The target is a CENP-V/GFA domain-containing protein from Onygenales.

Target sequence: MTTPIVLRGGCACAHIRYTSTTLPTSMTNCACIQCRKASGSPYQTFASFPTPAITWDSNREPKYFKSSSFARRGFCDRCGSSLLFQMDKSPEIISLAAGSIDDWDVKELRKPDVYYWLKEKATWWDVPENEARKCEVYPEEEMEEELRLRDGVPV

Starting nanobody binder, numbered sequentially along the chain: QVQLVESGGGLVQAGGSLRLSCAASGSLSNLVIMGWYRQAPGKQRELVAVIIKNGATKYADSVEGRSTISSDNAKNTVYLQLSSLKPEDTAVYYCNALKSRNGGFDNLKKYWGQGTQVTVSS

Structure prediction before any mutation:
Amino acid sequence: MTTPIVLRGGCACAHIRYTSTTLPTSMTNCACIQCRKASGSPYQTFASFPTPAITWDSNREPKYFKSSSFARRGFCDRCGSSLLFQMDKSPEIISLAAGSIDDWDVKELRKPDVYYWLKEKATWWDVPENEARKCEVYPEEEMEEELRLRDGVPV
Amino acid sequence: QVQLVESGGGLVQAGGSLRLSCAASGSLSNLVIMGWYRQAPGKQRELVAVIIKNGATKYADSVEGRSTISSDNAKNTVYLQLSSLKPEDTAVYYCNALKSRNGGFDNLKKYWGQGTQVTVSS
């Protein structure tokens, strides 16, 4: 039995395309300096998926680089779109830039429910008033696991 | 809250096989990923295999072709069949589960079992 595709996305030039058989497991915003510089934005919004749900069209994946000692990022090397973030210690989850989703073609997407790393927020930007949780780093209940995933890198 | 209990570990000779089981109980709504990690002495915990509710799987390169992950959704149990075992497979094997977000913060939690020891002798 073939599981139906429920979501599609890709880079701006369509060189890198993907499908998912699930909706995201989470939608989050991260305002840390690396995410700001990688996206060129005051924060980067991620849609996280189970890694097995994601298939890259024609087996063509983003270009990868080690963005830190604990994570890699992926981008389209033709158009520059920032597409992917993945923690080395959590390979079962892949985080894709939410802006890469063809949101016009998706039945239902949840709004992001958190802003991470507001202690590093851009000075020229104010956090929108919305129902998302606003965190200096991470929610308290996530802190232990996030520290484990960062392999001792200080928060 | 989710509780994960591993079983099926033990001592086995190189070339042998084992089947690990992970039974999940508790509040299982929105549970979307289950899988297995392992940690050998002095090494970092590494992914072995994952399965999601739609049956899709992913394996670490180190065990591809030598492992099969499967699920029995009626029993809320995930299995890892390991074959052609090598001394390098000696580790504590941990069951892992993740819930999806559904608009609440408690759906960000990851759950871990206590681990089951696998020892492969030469």

All structures and binding outcomes here are predicted by computation, and none is an experimental measurement.

## Mutant 1: Asn54Pro

Problem: What does Asn54Pro, in the binder's CDR2 loop, do to the starting design?

Solution: The mutant scores far below the start, which remains the running best. Asn54 rests against target Thr3 and hydrogen-bonds to target Thr21, whereas the proline mutant cannot be placed reliably on the target. Proline lacks the side-chain amide and restricts the backbone, and either could matter.

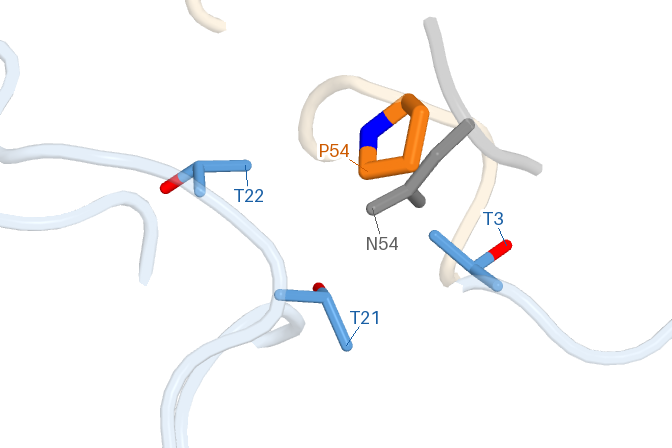
Asn54Pro laid onto the earlier pose near target Thr3, Thr21 and Thr22, with the old side chain gray, the new one orange and target residues blue. Here and below, any dashes link polar atoms that lie close in one sampled model; a bond that most other predictions lack is treated as absent in the text.

## Mutant 2: Leu108Tyr

Problem: How does the binder respond to Leu108Tyr in CDR3?

Solution: It ranks higher, and this mutant becomes the running best. Both side chains lie against target Glu142, so no new partner explains the gain. A broad ring with a hydroxyl may suit this polar surface better than leucine does.

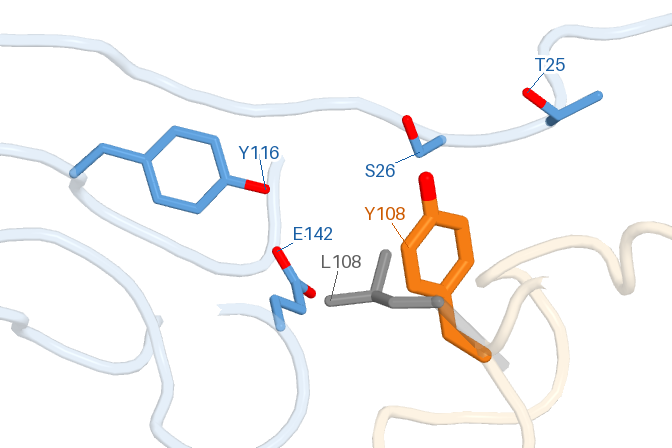
Leu108Tyr with target Thr25, Ser26, Tyr116 and Glu142.

## Mutant 3: Arg101Lys

Problem: What follows from Arg101Lys, which keeps a positive charge in CDR3?

Solution: The mutant scores level with the running best and is not kept. Arg101 forms salt bridges with target Asp113 and Glu142, a hydrogen bond to target Tyr116 and a backbone bond with target Thr25. Lysine only grazes the surface.

Meanwhile, binder Tyr108 leaves Glu142 to hydrogen-bond with Thr25, and binder Leu98 picks up target Glu92. These new contacts may offset the losses.

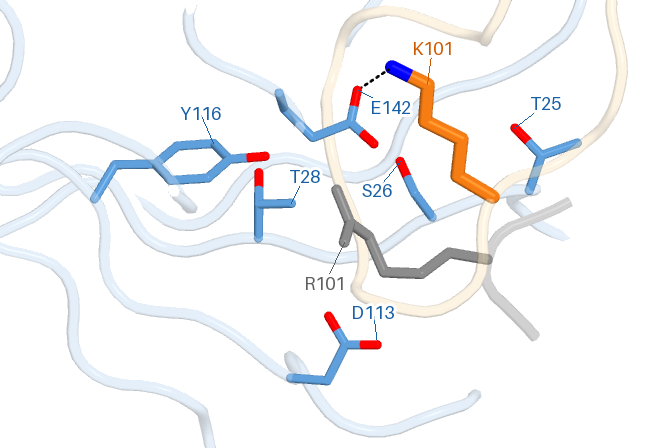
Arg101Lys with target Thr25, Asp113, Tyr116 and Glu142.

## Mutant 4: Val50Ile and Asn54Ser

Problem: How do the CDR2 replacements Val50Ile and Asn54Ser fare together?

Solution: They rank far lower than the running best. Ile50 meets target Pro52 and Glu92, just as valine does. The shorter Ser54 keeps its packing and backbone bond with target Thr3 but loses the hydrogen bond to target Thr21, and binder Lys58 comes off Pro52. This pair alone cannot show which replacement costs more.

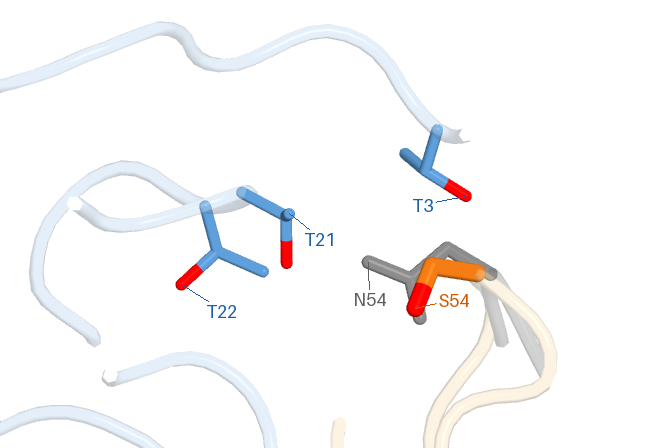
Asn54Ser with target Thr3, Thr21 and Thr22.

## Mutant 5: Asn54Thr and Ala56Ile

Problem: What happens when Asn54Thr and Ala56Ile put branched side chains into CDR2?

Solution: The mutant falls far below the running best, with no dependable docking arrangement. Before the change, Asn54 bonds to target Thr3 and Thr21, and the small Ala56 sits against target Pro52. Threonine may not reach as asparagine does, or isoleucine may crowd the proline.

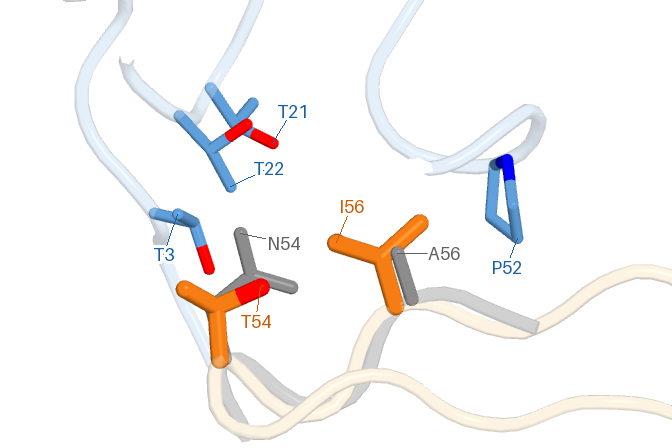
Asn54Thr and Ala56Ile with target Thr3, Thr21, Thr22 and Pro52.

## Mutant 6: Asn54Ser

Problem: What does Asn54Ser do on its own?

Solution: It scores below the running best. Serine still touches target Thr3, but the hydrogen bonds to both Thr3 and target Thr21 disappear, and binder Lys58 again leaves target Pro52. Asparagine's longer reach probably helps seat the loop. The drop is smaller than in mutant 4, suggesting that Val50Ile adds a cost of its own there.

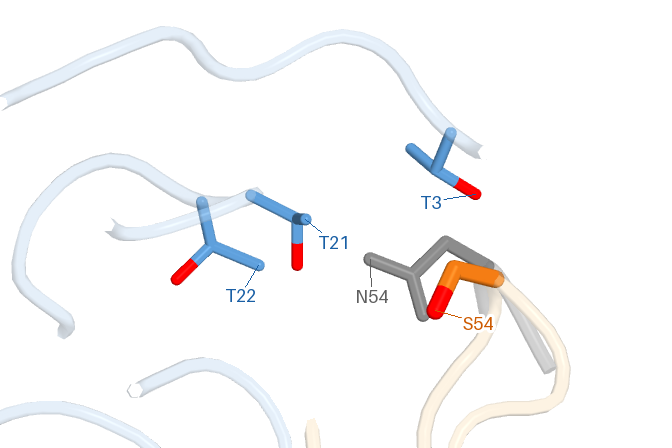
Asn54Ser with target Thr3, Thr21 and Thr22.

## Mutant 7: Ile52Leu

Problem: Where does Ile52Leu, an exchange of isomers in CDR2, rank?

Solution: It ranks far lower than the running best. Ile52 lies against target Pro50 and Ala53, and leucine keeps both while adding target Pro52. The contacts do not account for the drop. Isoleucine's branching near the backbone may help shape the loop for this nonpolar patch.

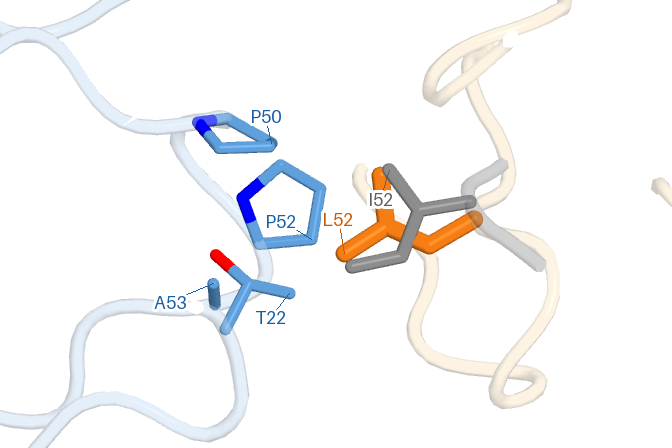
Ile52Leu with target Pro50, Pro52 and Ala53.

## Mutant 8: Ile52Leu and Phe105Trp

Problem: What comes of combining Ile52Leu with Phe105Trp in CDR3?

Solution: This mutant also scores far below the running best. Leu52 makes the same contacts as in mutant 7. Trp105 retains phenylalanine's target partners, Asp113, Val114, Arg133, Pro139 and Glu141, and adds Glu142. Binder Trp112 reaches target Arg148, while binder Asn54 loses its backbone bond to target Thr3. Ile52Leu alone causes a large drop, and the bigger ring does not rescue it.

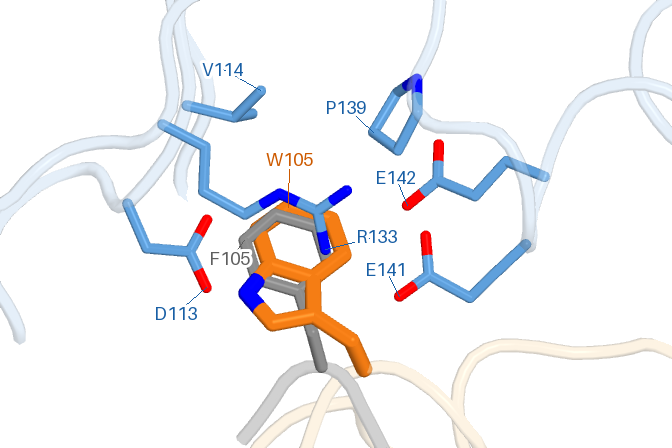
Phe105Trp with target Asp113, Val114, Arg133, Pro139, Glu141 and Glu142.

## Mutant 9: Ile33Thr and Phe105Ser

Problem: How does the binder fare with smaller, polar side chains from Ile33Thr in CDR1 and Phe105Ser in CDR3?

Solution: It ranks higher, and both replacements join Leu108Tyr in the new running best. Thr33 keeps target Glu92 but gives up isoleucine's contacts with target Pro50 and Ile93. Ser105 leaves phenylalanine's patch and only brushes target Ser26, Thr28 and Tyr116.

The pose shifts. Binder Val32 now meets Pro50, binder Leu98 meets Glu92, and binder Tyr108 hydrogen-bonds to target Thr25. Binder Arg101 loses its backbone bond with Thr25 and its packing on Ser26 and target Asp113. Less bulk may let the nanobody settle more favorably, though neither replacement can be credited separately.

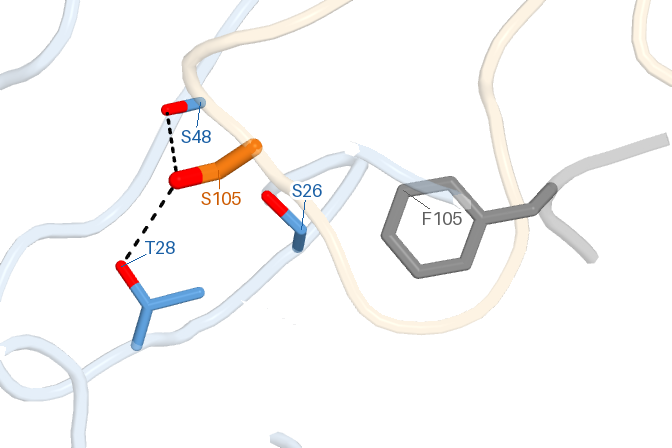
Phe105Ser, with the old binder laid onto the new pose, near target Ser26, Thr28 and Ser48.

## Mutant 10: Val32Pro and Asn102Leu

Problem: What is the effect of Val32Pro in CDR1 with Asn102Leu in CDR3?

Solution: The pair scores far below the running best. Proline loses valine's contact with target Pro50, and position 102 has no lasting target partner before or after. As the pose moves, binder Leu98 leaves target Glu92 and binder Tyr108 leaves target Ile93. New salt bridges, from binder Arg101 to target Asp113 and binder Lys110 to Glu92, apparently cannot make up for the lost packing.

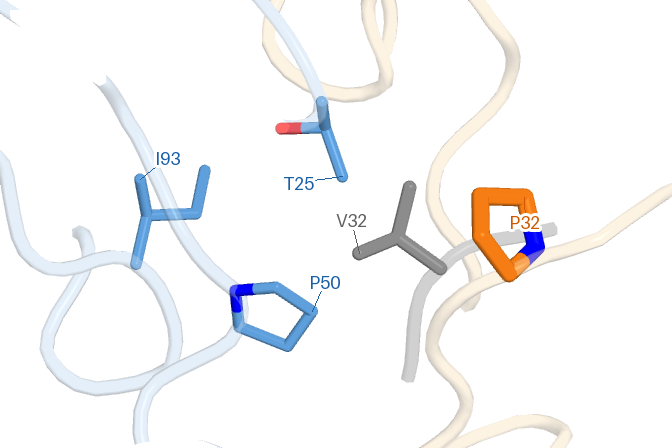
Val32Pro with target Thr25, Pro50 and Ile93.

## Mutant 11: Thr57Ala

Problem: Does Thr57Ala in CDR2 change the ranking?

Solution: The ranking is essentially unchanged, and the running best keeps Thr57. Either side chain makes only glancing contact with target Pro52, so threonine's hydroxyl and methyl probably contribute little.

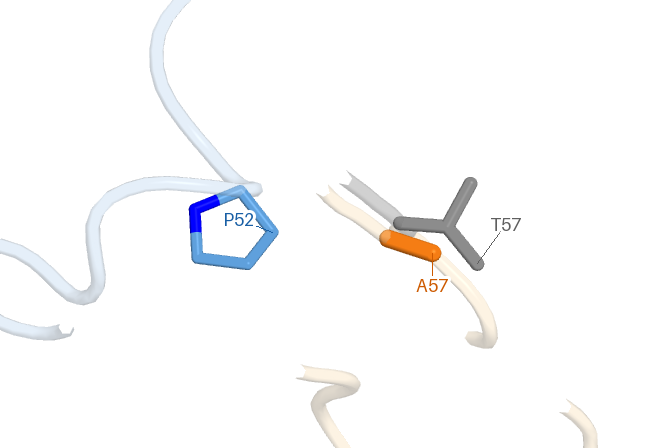
Thr57Ala with target Pro52.

## Mutant 12: Ala56Val and Lys110Asp

Problem: How do Ala56Val in CDR2 and Lys110Asp in CDR3 compare with the running best?

Solution: They rank far lower, and the modelled placement becomes uncertain. In the running best, Ala56 touches target Pro52 and Lys110 hydrogen-bonds to the backbone of target Lys89. Aspartate cannot donate that bond and may be repelled by target Glu92. Valine may also crowd Pro52, so the cause is unresolved.

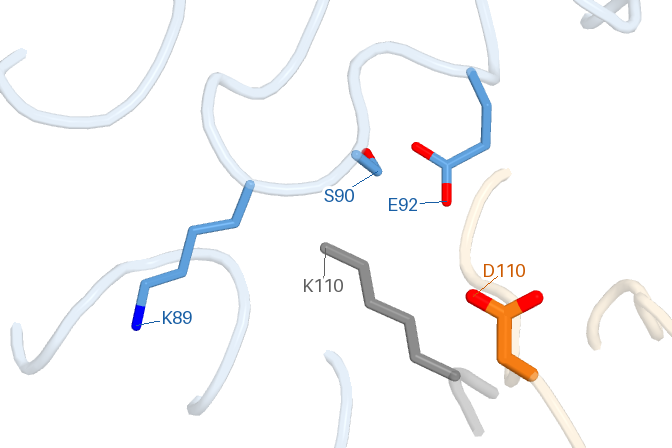
Lys110Asp with target Lys89, Ser90 and Glu92.

## Mutant 13: Lys58Tyr and Ser105Trp

Problem: What do the aromatic replacements Lys58Tyr in CDR2 and Ser105Trp in CDR3 bring?

Solution: The mutant scores on a par with the running best and is set aside. Tyr58 lies along target Thr51 and Pro52, as lysine does. Where serine hardly meets the target, Trp105 reaches target Phe85, Met87, Tyr138 and Leu147. This largely hydrophobic patch suits a ring chemically, yet the pair brings no net gain.

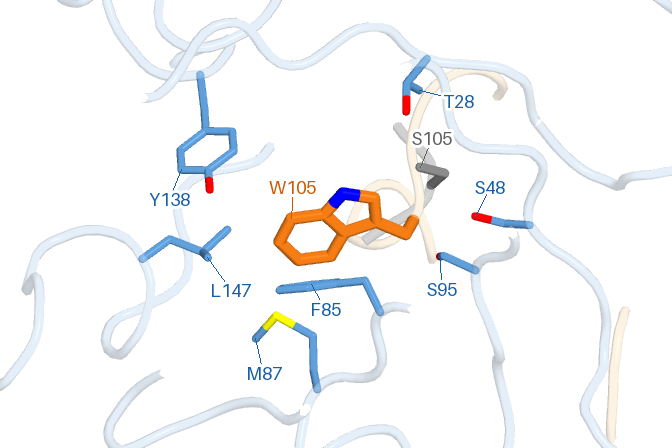
Ser105Trp with target Phe85, Met87, Tyr138 and Leu147.

## Mutant 14: Val50Thr

Problem: What happens when Val50Thr trades a methyl for a hydroxyl in CDR2?

Solution: The mutant ranks about equal with the running best, so Val50 stays. Threonine preserves the contacts with target Pro52 and Glu92, and binder Asp106 gains one with target Thr28. Together with the apparent cost of isoleucine, this suggests that size matters more than polarity here.

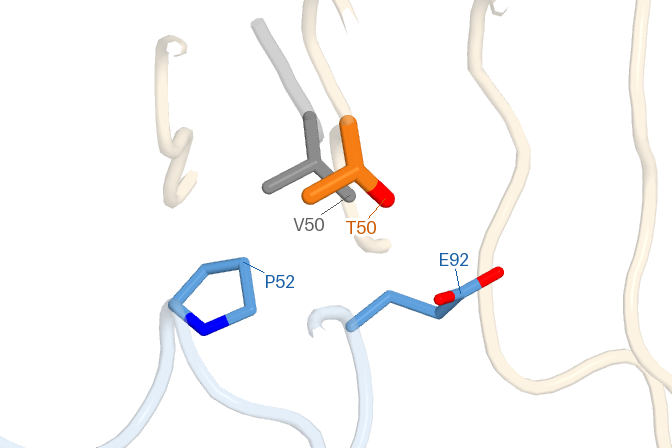
Val50Thr with target Pro52 and Glu92.

## Mutant 15: Thr33Glu

Problem: How does Thr33Glu in CDR1 score?

Solution: It scores far below the running best, and no trustworthy pose emerges. Thr33 sits directly against target Glu92. Glutamate would put like charges together, a plausible explanation since uncharged isoleucine and threonine are both accommodated.

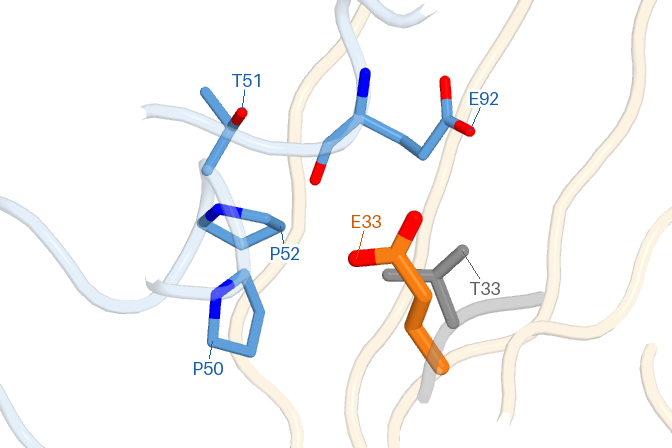
Thr33Glu with target Pro50, Thr51, Pro52 and Glu92.

## Mutant 16: Asn54Asp and Tyr108His

Problem: Where do Asn54Asp in CDR2 and Tyr108His in CDR3 place the binder?

Solution: It ranks lower than the running best. Asp54 keeps the bonds to target Thr3 and Thr21, and His108 keeps the bond to target Thr25 and the packing on target Ile93. Binder Lys110 even gains a salt bridge with target Glu92. The contacts leave the decline unexplained, though the added charge or the smaller ring could be responsible.

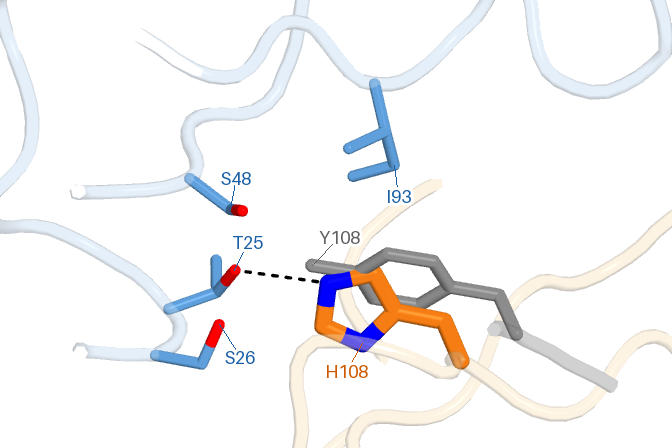
Tyr108His with target Thr25, Ser26, Ser48 and Ile93.

## Mutant 17: Gly103Phe and Asn107Asp

Problem: What results from Gly103Phe and Asn107Asp, both in CDR3?

Solution: The mutant scores much the same as the running best and is not carried forward. Gly103 only skims target Asp113, whereas phenylalanine rests on target Arg110. Asp107 loses asparagine's contact with target Leu147 and merely brushes target Tyr116, Pro139 and Met143. The gain and loss may cancel, or both may matter little.

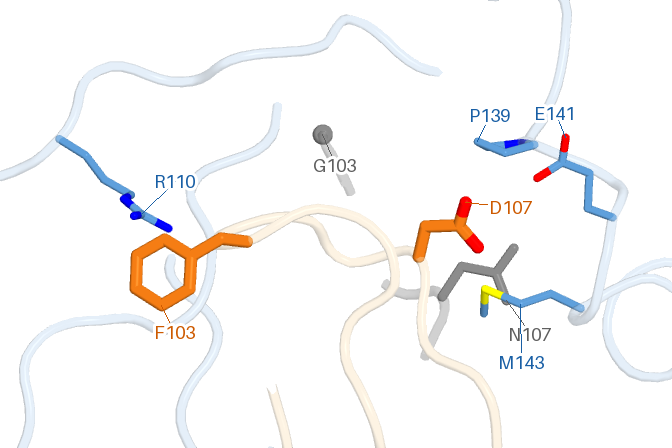
Asn107Asp and Gly103Phe, with the old binder laid onto the new pose, near target Arg110, Pro139, Glu141 and Met143.

## What the predictions favor

The overall best is mutant 9, carrying Ile33Thr, Phe105Ser and Leu108Tyr. It ranks higher than the start, and its interface is predicted with confidence.

Final sequence: QVQLVESGGGLVQAGGSLRLSCAASGSLSNLVTMGWYRQAPGKQRELVAVIIKNGATKYADSVEGRSTISSDNAKNTVYLQLSSLKPEDTAVYYCNALKSRNGGSDNYKKYWGQGTQVTVSS

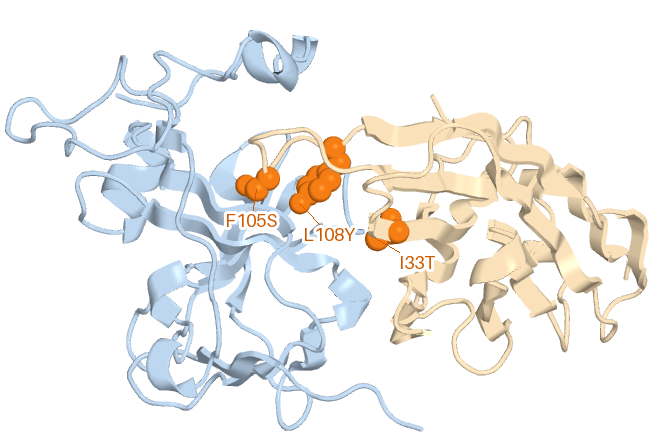
The final complex, with the target pale blue, the binder pale orange and side chains that differ from the start as orange spheres.

The predictions favor a close fit over the target's stretch from Pro50 to Ala53, covered by binder Val32, Val50, Ile52, Ala56 and Lys58. Position 52 prefers isoleucine to leucine, and position 50 accepts valine or threonine. Alanine is the safer choice at 56, although larger residues appear only in paired replacements. Binder Asn54, bonding to target Thr3 and Thr21, ranks above every mutant that replaces it.

Around target Glu92, binder Thr33, Tyr37 and Leu98 supply uncharged contacts, while binder Leu47 covers target Pro91 and binder Lys110 bonds to the backbone of target Lys89. Tyrosine is favored at binder position 108, linking target Thr25 and Ile93. Binder Arg101 ends up paired with target Glu144, although lysine scores similarly in the earlier pose.

The changes to avoid are proline at binder position 54, negative charge at 33 and, less certainly, proline at 32 or aspartate at 110. Position 105 needs no large ring, and extra contacts or salt bridges alone do not ensure stronger predicted binding.